# Mutating a minibinder against an AAA+ ATPase domain

The target is an AAA+ ATPase domain-containing protein from Alphaproteobacteria, and the sequence used here may be just one domain of it.

Target sequence: MAEPPRQLPLDLPHEAALSREDYLVGGSNRAAFELLERWPHWPSPVVVLAGPVGSGKTHLVRAFQEETGAAVIAARDLREGAVERLVAAPAAVVEDAHRGVDNTALFHLLNAARQADRTVLITSRTWPAGWNISLPDLMSRLRAATPVEIQEPDDDLLRRVLVKLFADRQISVDIGVVDYLVVRMERSLEVAMRAVEAIDREALAGRVGISKPLVGRVLENVHKGA

Starting minibinder, 89 residues: SYEEYRRKLYEAQAKVQELKNQFDDGKISADEAEELLKEAEKFAEDIEKEMKEGKAGKLSKKEEEEIEADIRQLFFMINSFAHMLKESQ

In silico complex, binder last:
Amino acid sequence: MAEPPRQLPLDLPHEAALSREDYLVGGSNRAAFELLERWPHWPSPVVVLAGPVGSGKTHLVRAFQEETGAAVIAARDLREGAVERLVAAPAAVVEDAHRGVDNTALFHLLNAARQADRTVLITSRTWPAGWNISLPDLMSRLRAATPVEIQEPDDDLLRRVLVKLFADRQISVDIGVVDYLVVRMERSLEVAMRAVEAIDREALAGRVGISKPLVGRVLENVHKGA
Amino acid sequence: SYEEYRRKLYEAQAKVQELKNQFDDGKISADEAEELLKEAEKFAEDIEKEMKEGKAGKLSKKEEEEIEADIRQLFFMINSFAHMLKESQ
Repeated sequence: MAEPPRQLPLDLPHEAALSREDYLVGGSNRAAFELLERWPHWPSPVVVLAGPVGSGKTHLVRAFQEETGAAVIAARDLREGAVERLVAAPAAVVEDAHRGVDNTALFHLLNAARQADRTVLITSRTWPAGWNISLPDLMSRLRAATPVEIQEPDDDLLRRVLVKLFADRQISVDIGVVDYLVVRMERSLEVAMRAVEAIDREALAGRVGISKPLVGRVLENVHKGA
Repeated sequence: SYEEYRRKLYEAQAKVQELKNQFDDGKISADEAEELLKEAEKFAEDIEKEMKEGKAGKLSKKEEEEIEADIRQLFFMINSFAHMLKESQ
């Protein structure tokens, strides 16, 4: 008689959500988190959020979107035709301006948002000087924006995120495995999410417990797929 | 108190942003903006000193971290605007 039921594969009906409730705050992201929590009462209606890969900008944007109902667009996709839709939302988010942004469309968005008394959040890896802005009036508007920085996570934040990610999947791991990960992984919240997902998948498929050798192998593969 | 510090730091951030807006609008000169920005800088330094000396009263660890983040954001806004002023000259 098969007394214990088989554990369902984690990738069946389960999809990782980037909810606000799941967002953990530490030294690297507190200033940005607190500023966005004061929405719509920002020092300026335009905020520029800059930070490196893996700092958690995407999760923060999703948390902001969930709380505010913001319309989100990648900077690379921003065109004049999108402006009306973006301004109709309570706030607009333009992601990854460092990858390129249509200067005319962005300037129109900022003007339309101002006229509609709406806020705009722009995210990037770099500051506006690095976005190839050729319109002086747009650069002037971007310089007037409130800047906020988000940094690489420290060990404490990475550890707390890993613990939460394992707990959310109902995976029991000892602290030694978590510490092993913190020491060896890239300092990236996105890598942490992928690592836990892959560890869960490997342990389930092999029907084995989570060990440092398993975790090390998985982490190496996650880094290669980055 | 915790609430008093949070309010004062928010107001200082808003003031720095207002100075930036006034400068961008041509309502004050770079020299006037620099002079007024020094007031915000002194305020930030005074609050930072009070936190380090334990004069802020009894604050939880979380409350201290929140106030410290507000101070860092204020300094960041001050420094960002100061660089903009230097480039304008």

The site on the target includes a charged helical stretch (Arg30, Glu34, Arg38), loop residues Pro43, Ser44 and Trp127, and a segment from Arg143 to Glu149 that runs from a helix into a strand. The binder faces it with helices 1 and 3.

All structures and changes in binding here come from computation, not experiment. Each variant is made from the working design, meaning the best so far, and compared with it.

## R6D

Binder Arg6, on helix 1, forms a salt bridge with target Glu34. Does the R6D variant bind more tightly than the starting design?

No, predicted binding is far weaker, and no reliable pose emerges. Aspartate probably turns an attraction to Glu34 into a repulsion.

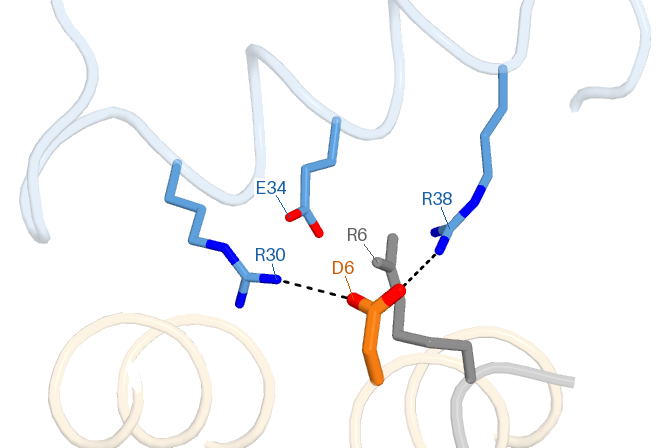
R6D, with the old side chain gray, the new one orange, and target Arg30, Glu34 and Arg38 blue. Each close-up shows one of several predicted models, with close polar atoms joined by dashes; some don't hold up in repeat predictions, and the text doesn't count them.

## Q17F

Binder Gln17, on helix 1, rests against target Pro43 and Ser44 and hydrogen-bonds to Thr146 and the Ala144 backbone. Does Q17F weaken the interaction?

Yes, the predicted interaction weakens greatly, and the binder cannot be placed with confidence. A likely cause is that the bulky phenyl ring can make neither hydrogen bond.

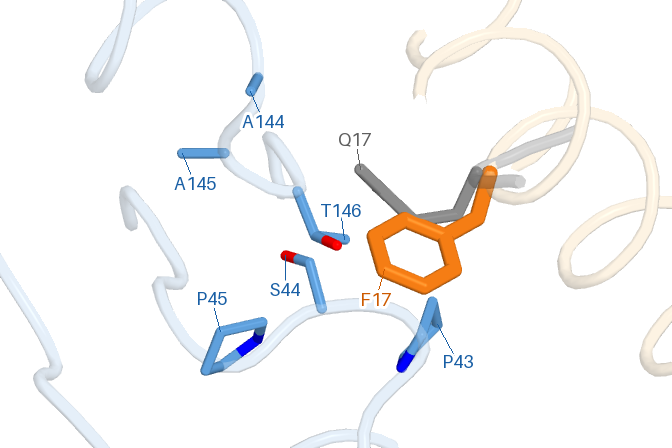
Q17F beside target Pro43, Ser44, Ala144 and Thr146.

## Q73N

On helix 3, binder Gln73 hydrogen-bonds to the backbone of target Pro147 and touches Val148. What consequence does Q73N have for binding?

Computed binding becomes much weaker, with no dependable pose. Asparagine keeps the amide but is one carbon shorter, so it may not reach the target's strand.

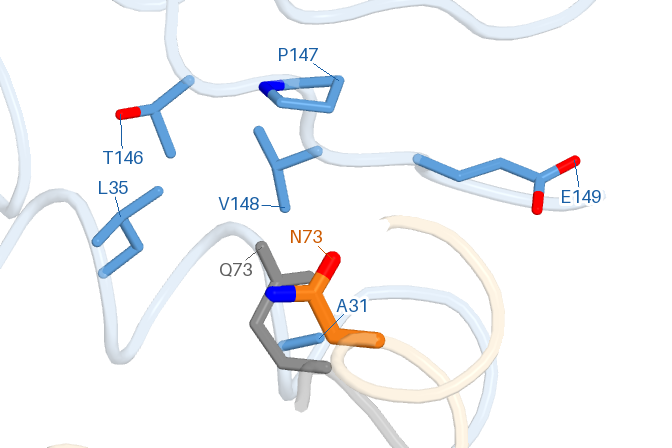
Q73N near target Pro147 and Val148.

## Y10F, E66V and F76S

Binder Tyr10 meets target Arg38 and hydrogen-bonds to the His41 backbone. Binder Glu66 lies near target Glu34, and binder Phe76 covers target Trp127, Pro147 and Val148. What is the net effect of Y10F, E66V and F76S?

A large net loss is predicted, and the pose is uncertain. A hydroxyl, a charge and an aromatic ring disappear together, so no single mutation can be blamed.

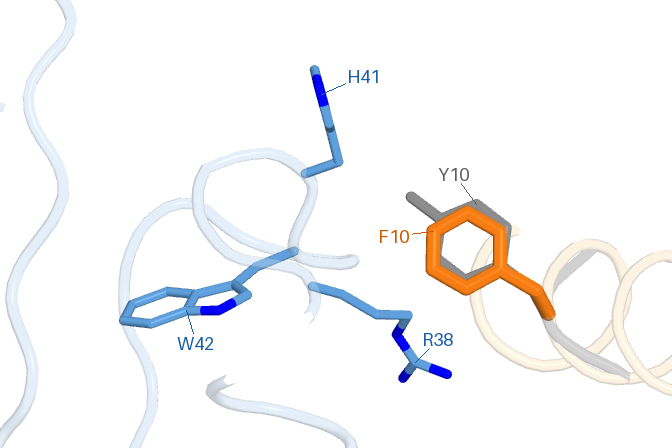
Y10F overlaid on the earlier pose, with target Arg38, His41 and Trp42.

## N21T

Binder Asn21, on helix 1, only grazes target Ala144. Would N21T make binding worse or better?

Worse, by prediction. Thr21 makes no consistent contact with the target. Losing so faint a contact explains little, though threonine's branched side chain may suit the helix poorly.

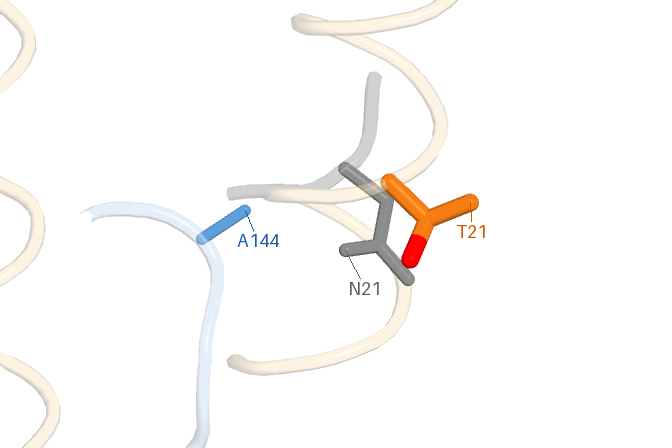
N21T next to target Ala144.

## E66R

Binder Glu66, on helix 3, holds its negative charge close to that of target Glu34. Does the E66R variant bind more tightly than the working design?

No, modelled binding is far weaker, without a trustworthy pose. Charge alone would favor arginine here, so the contacts do not explain the result.

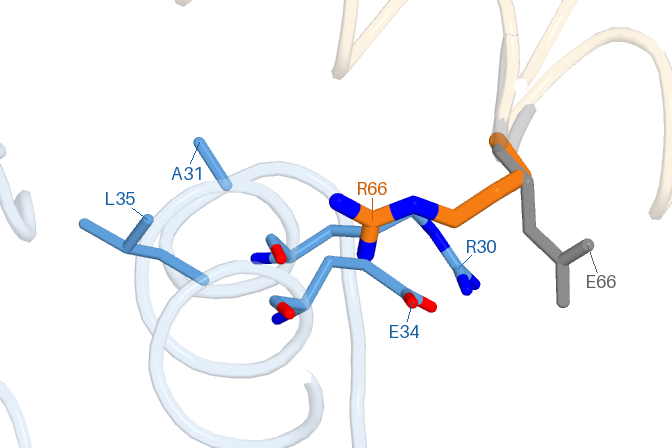
E66R overlaid on the earlier pose, with target Arg30, Ala31, Glu34 and Leu35.

## M77L

Binder Met77, on helix 3, lies against target Pro43 and Thr146. Does M77L weaken the interaction?

Yes, it is predicted to weaken it sharply, leaving the binder's position unresolved. Leucine is also hydrophobic, but its shorter, branched shape probably cannot follow methionine's flexible path.

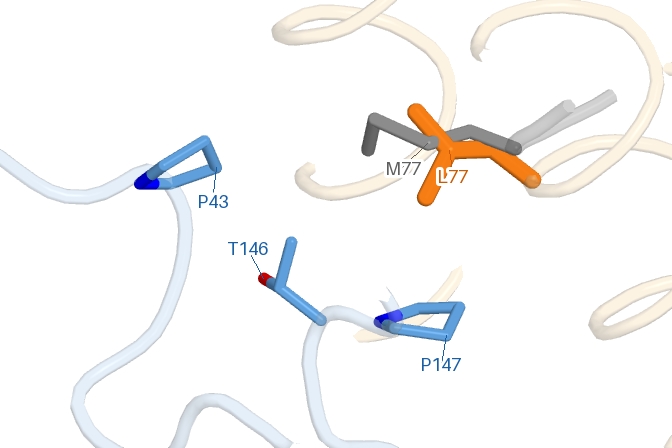
M77L beside target Pro43, Thr146 and Pro147.

## Q17A, E65K and F76I

Binder Gln17 hydrogen-bonds to target Ala144 and Thr146, binder Glu65 pairs with target Arg30, and binder Phe76 contacts target Trp127, Pro147 and Val148. What do Q17A, E65K and F76I do to binding?

Predicted binding becomes much weaker, and no convincing pose is found. Lost hydrogen bonds, a positive charge facing Arg30 and altered hydrophobic packing could each contribute, but this variant cannot separate them.

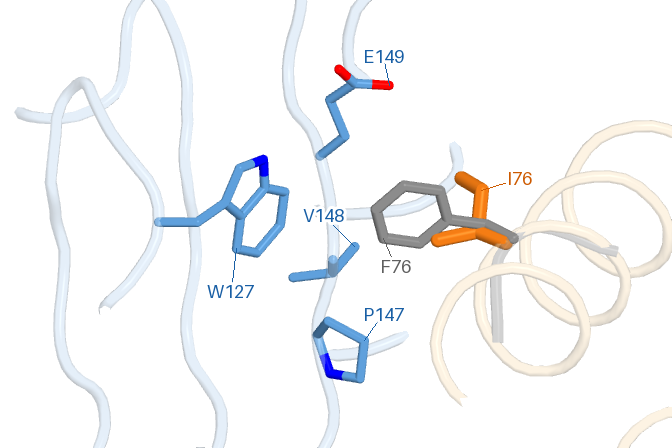
F76I overlaid on the earlier pose, with target Trp127, Pro147, Val148 and Glu149.

## M77K

Binder Met77 offers a nonpolar surface to target Pro43 and Thr146. What is the net effect of M77K?

The computed effect is a large loss, with no reliable pose. Lysine is long and flexible like methionine, but burying its charge against these residues is probably costly.

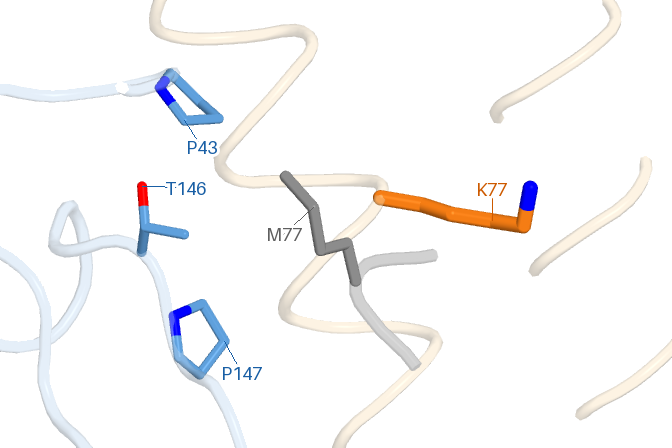
M77K beside target Pro43, Thr146 and Pro147.

## Q13H

Binder Gln13, on helix 1, lightly brushes target Arg38 and Pro43. Would Q13H make this a worse binder or a better one?

Far worse, according to the prediction, which settles on no clear pose. Such light contacts do not account for the size of the loss, although a rigid ring may fit badly where a flexible amide can adjust.

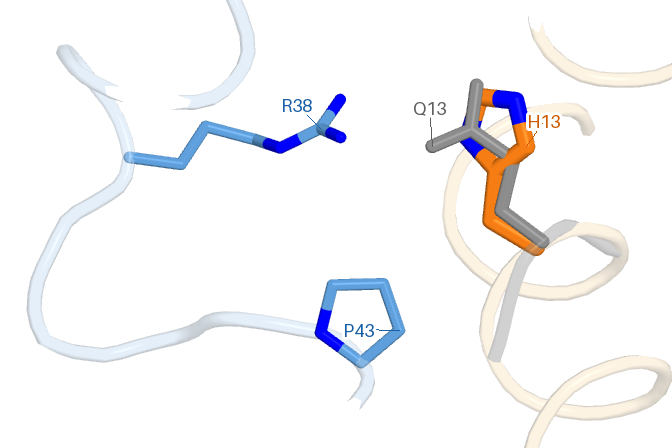
Q13H overlaid on the earlier pose, with target Arg38 and Pro43.

## F76W, M84I and E87M

Along binder helix 3, Phe76 contacts target Trp127, Pro147 and Val148. Binder Met84 touches target Arg143, while binder Glu87 has no lasting contact. Does the variant with F76W, M84I and E87M bind more tightly?

No, it is expected to bind far more weakly, and its placement is uncertain. Tryptophan may crowd the strand, or isoleucine may miss Arg143, but none of the mutations is tested alone.

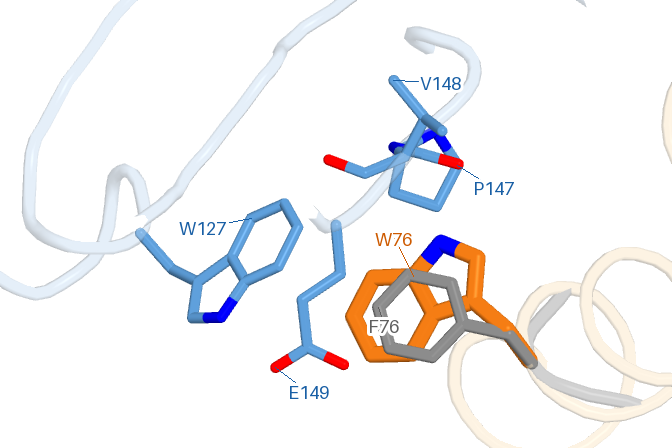
F76W overlaid on the earlier pose, with target Trp127, Pro147, Val148 and Glu149.

## E66K

The working design is still the starting sequence, with binder Glu66 near the like charge of target Glu34. Does E66K weaken the interaction?

No, the predicted interaction tightens, and E66K is carried forward. Lys66 rests against Glu34, though no salt bridge is seen. Relief of repulsion probably helps, but arginine's poor result suggests that shape also matters: lysine's small amino group may fit where a broad guanidinium does not.

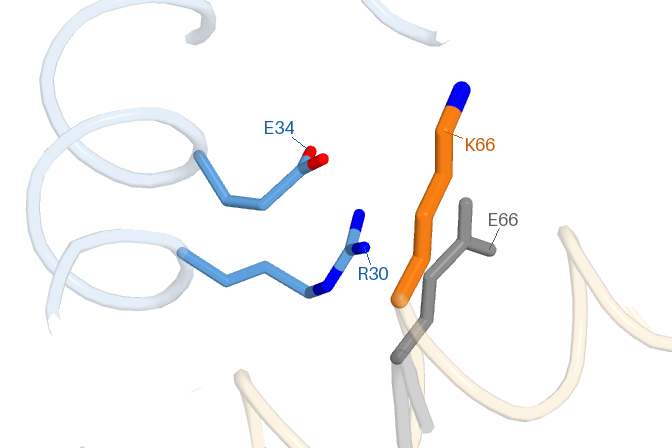
E66K with target Arg30 and Glu34.

## A69L

Binder Ala69, on helix 3, sits against target Arg30. What consequence does A69L have?

Modelled binding becomes much weaker, and the pose is no longer dependable. The two helices probably approach too closely here to leave room for leucine.

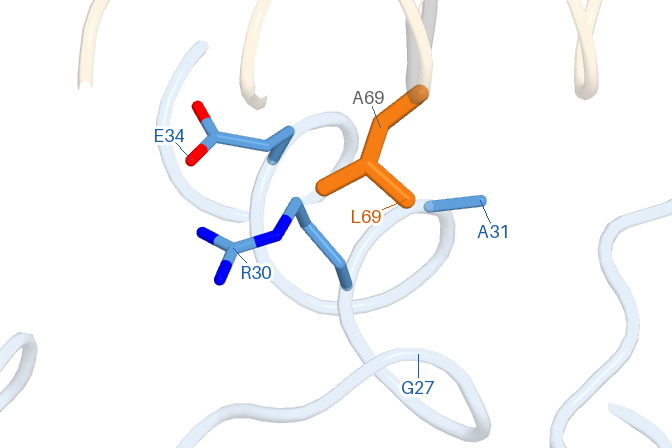
A69L overlaid on the earlier pose, with target Gly27, Arg30, Ala31 and Glu34.

## Y10W

In the working design, Tyr10 on helix 1 touches target Arg38 and His41 and hydrogen-bonds to the His41 backbone. What is the net effect of Y10W?

A net gain is predicted, and Y10W joins the working design. Trp10 keeps the contact with Arg38 but gives up His41. Target Arg38 also loses both an unfavorable closeness to binder Arg6 and a salt bridge with binder Asp70. The broader indole ring may suit arginine better, though these mixed changes leave the cause open.

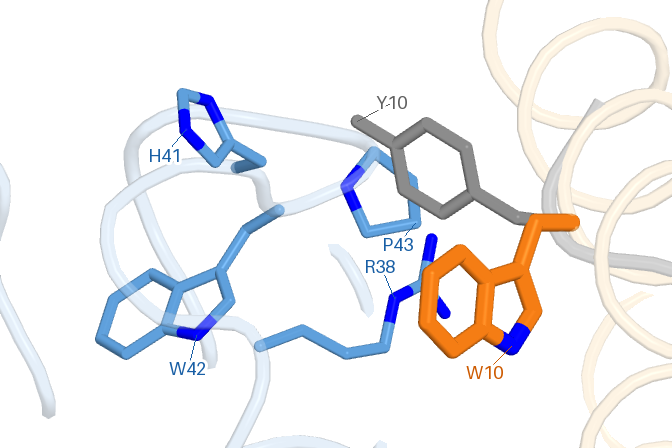
Y10W among target Arg38, His41, Trp42 and Pro43.

## R72K, F76L and S80H

On helix 3, binder Arg72 has no stable target contact, and binder Ser80 just skims target Pro147. Between them, Phe76 now covers target Trp127, Pro147, Val148 and Glu149. Would R72K, F76L and S80H together make binding worse or better?

Better, by prediction, and all three are kept. Lys72 hydrogen-bonds to the backbone of target Gly27, Leu76 retains the three strand contacts, and His80 lies against target Trp127 and Pro147. Binder Ala69 and Met77 gain contacts with target Ala31 and Pro147 respectively, while binder Gln73 loses target Val148. Leucine and histidine seem to share the surface that phenylalanine covered, but the credit belongs to the set.

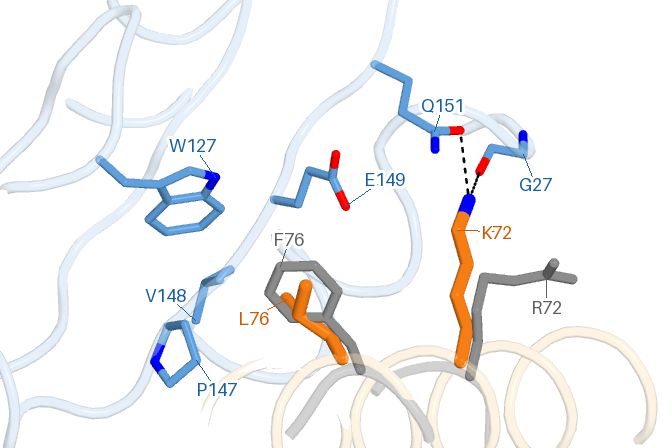
F76L and R72K with target Gly27, Trp127, Pro147, Val148 and Glu149.

## M77L in the new background

Binder Met77 now spans target Pro43, Thr146 and Pro147. Does the M77L variant bind more tightly in this setting?

No, computed binding is again far weaker. Leu77 reaches only Pro147, and binder Leu76 loses target Glu149. A new salt bridge between binder Asp24 and target Arg143 does not compensate. This supports the inference that the position needs methionine's reach as well as its nonpolar character.

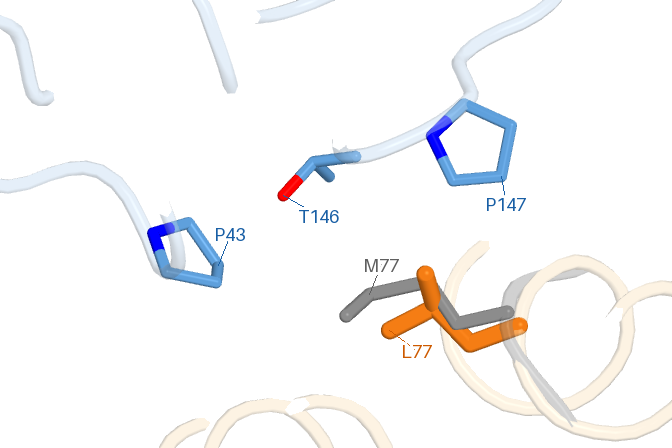
M77L with target Pro43, Thr146 and Pro147.

## Q17K

Binder Gln17 still touches target Pro43 and Ser44 and hydrogen-bonds to Ala144 and Thr146. Does Q17K weaken the interaction?

Yes, the predicted weakening is large, and no credible pose remains. Lysine can donate hydrogen bonds but cannot accept them, and it brings a charge to a spot that appears to suit a neutral amide.

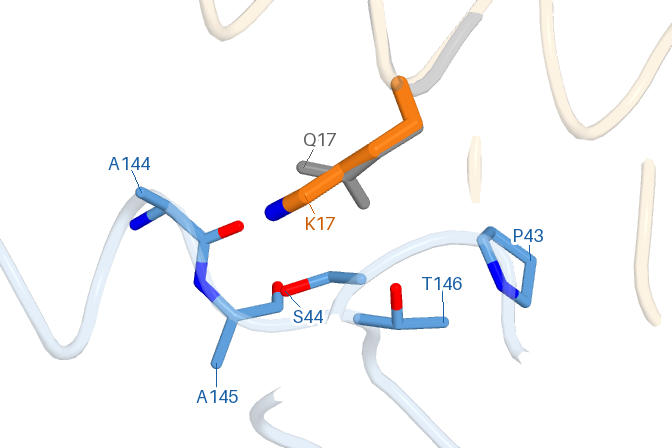
Q17K overlaid on the earlier pose, with target Pro43, Ser44, Ala144 and Thr146.

## E65A

Binder Glu65, on helix 3, lies against target Arg30 and forms a salt bridge with it. What consequence does E65A have for binding?

Essentially none is predicted, and the working design keeps Glu65. Ala65 still touches Arg30 without the salt bridge, which suggests that this charge pair adds little, perhaps because water competes for both partners.

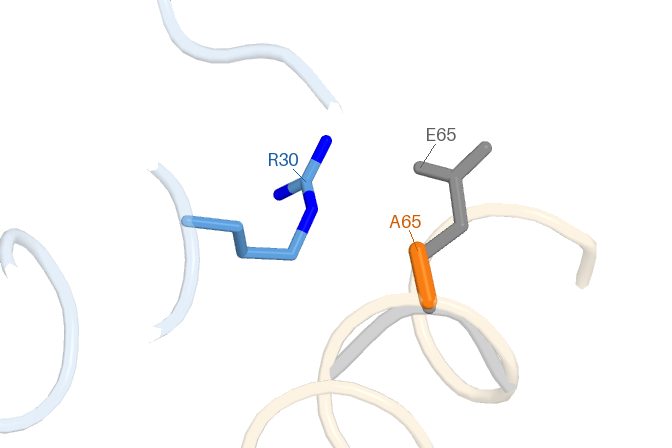
E65A beside target Arg30.

## The resulting design

The best design carries Y10W, E66K, R72K, F76L and S80H. It is predicted to bind far better than the starting design, and its interface is modelled with confidence.

Final sequence: SYEEYRRKLWEAQAKVQELKNQFDDGKISADEAEELLKEAEKFAEDIEKEMKEGKAGKLSKKEEEKIEADIKQLFLMINHFAHMLKESQ

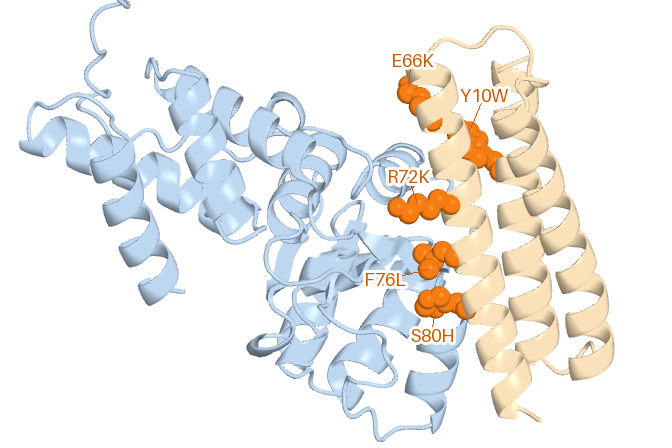
The final complex, with the target pale blue, the binder pale orange and the mutated side chains as orange spheres.

## What this target wants from a binder

On binder helix 1, the predictions favor a positive Arg6 opposite target Glu34, and a broad aromatic Trp10 against target Arg38, which also receives a hydrogen bond from binder Gln13 in the final model. Binder Gln17 supplies a neutral amide to target Ala144 and Thr146. Binder Lys20, never varied, hydrogen-bonds to the backbone of target Arg143 and Ala145.

On helix 3, they favor Lys66 beside target Glu34 and a small Ala69 against target Arg30 and Ala31. The target's strand appears to need the full reach of binder Gln73 and the flexible, nonpolar chain of binder Met77. Binder Lys72, Leu76 and His80 are favored as a group, contacting target Gly27, the strand and Trp127. The salt bridge from binder Glu65 seems dispensable.

In the binder, the predictions argue against aspartate at position 6, histidine at 13, phenylalanine or lysine at 17, threonine at 21, arginine at 66, bulk at 69, a shorter amide at 73, and leucine or lysine at 77. Even chemically similar side chains fare very differently here, so length and shape deserve as much attention as charge and hydrophobicity.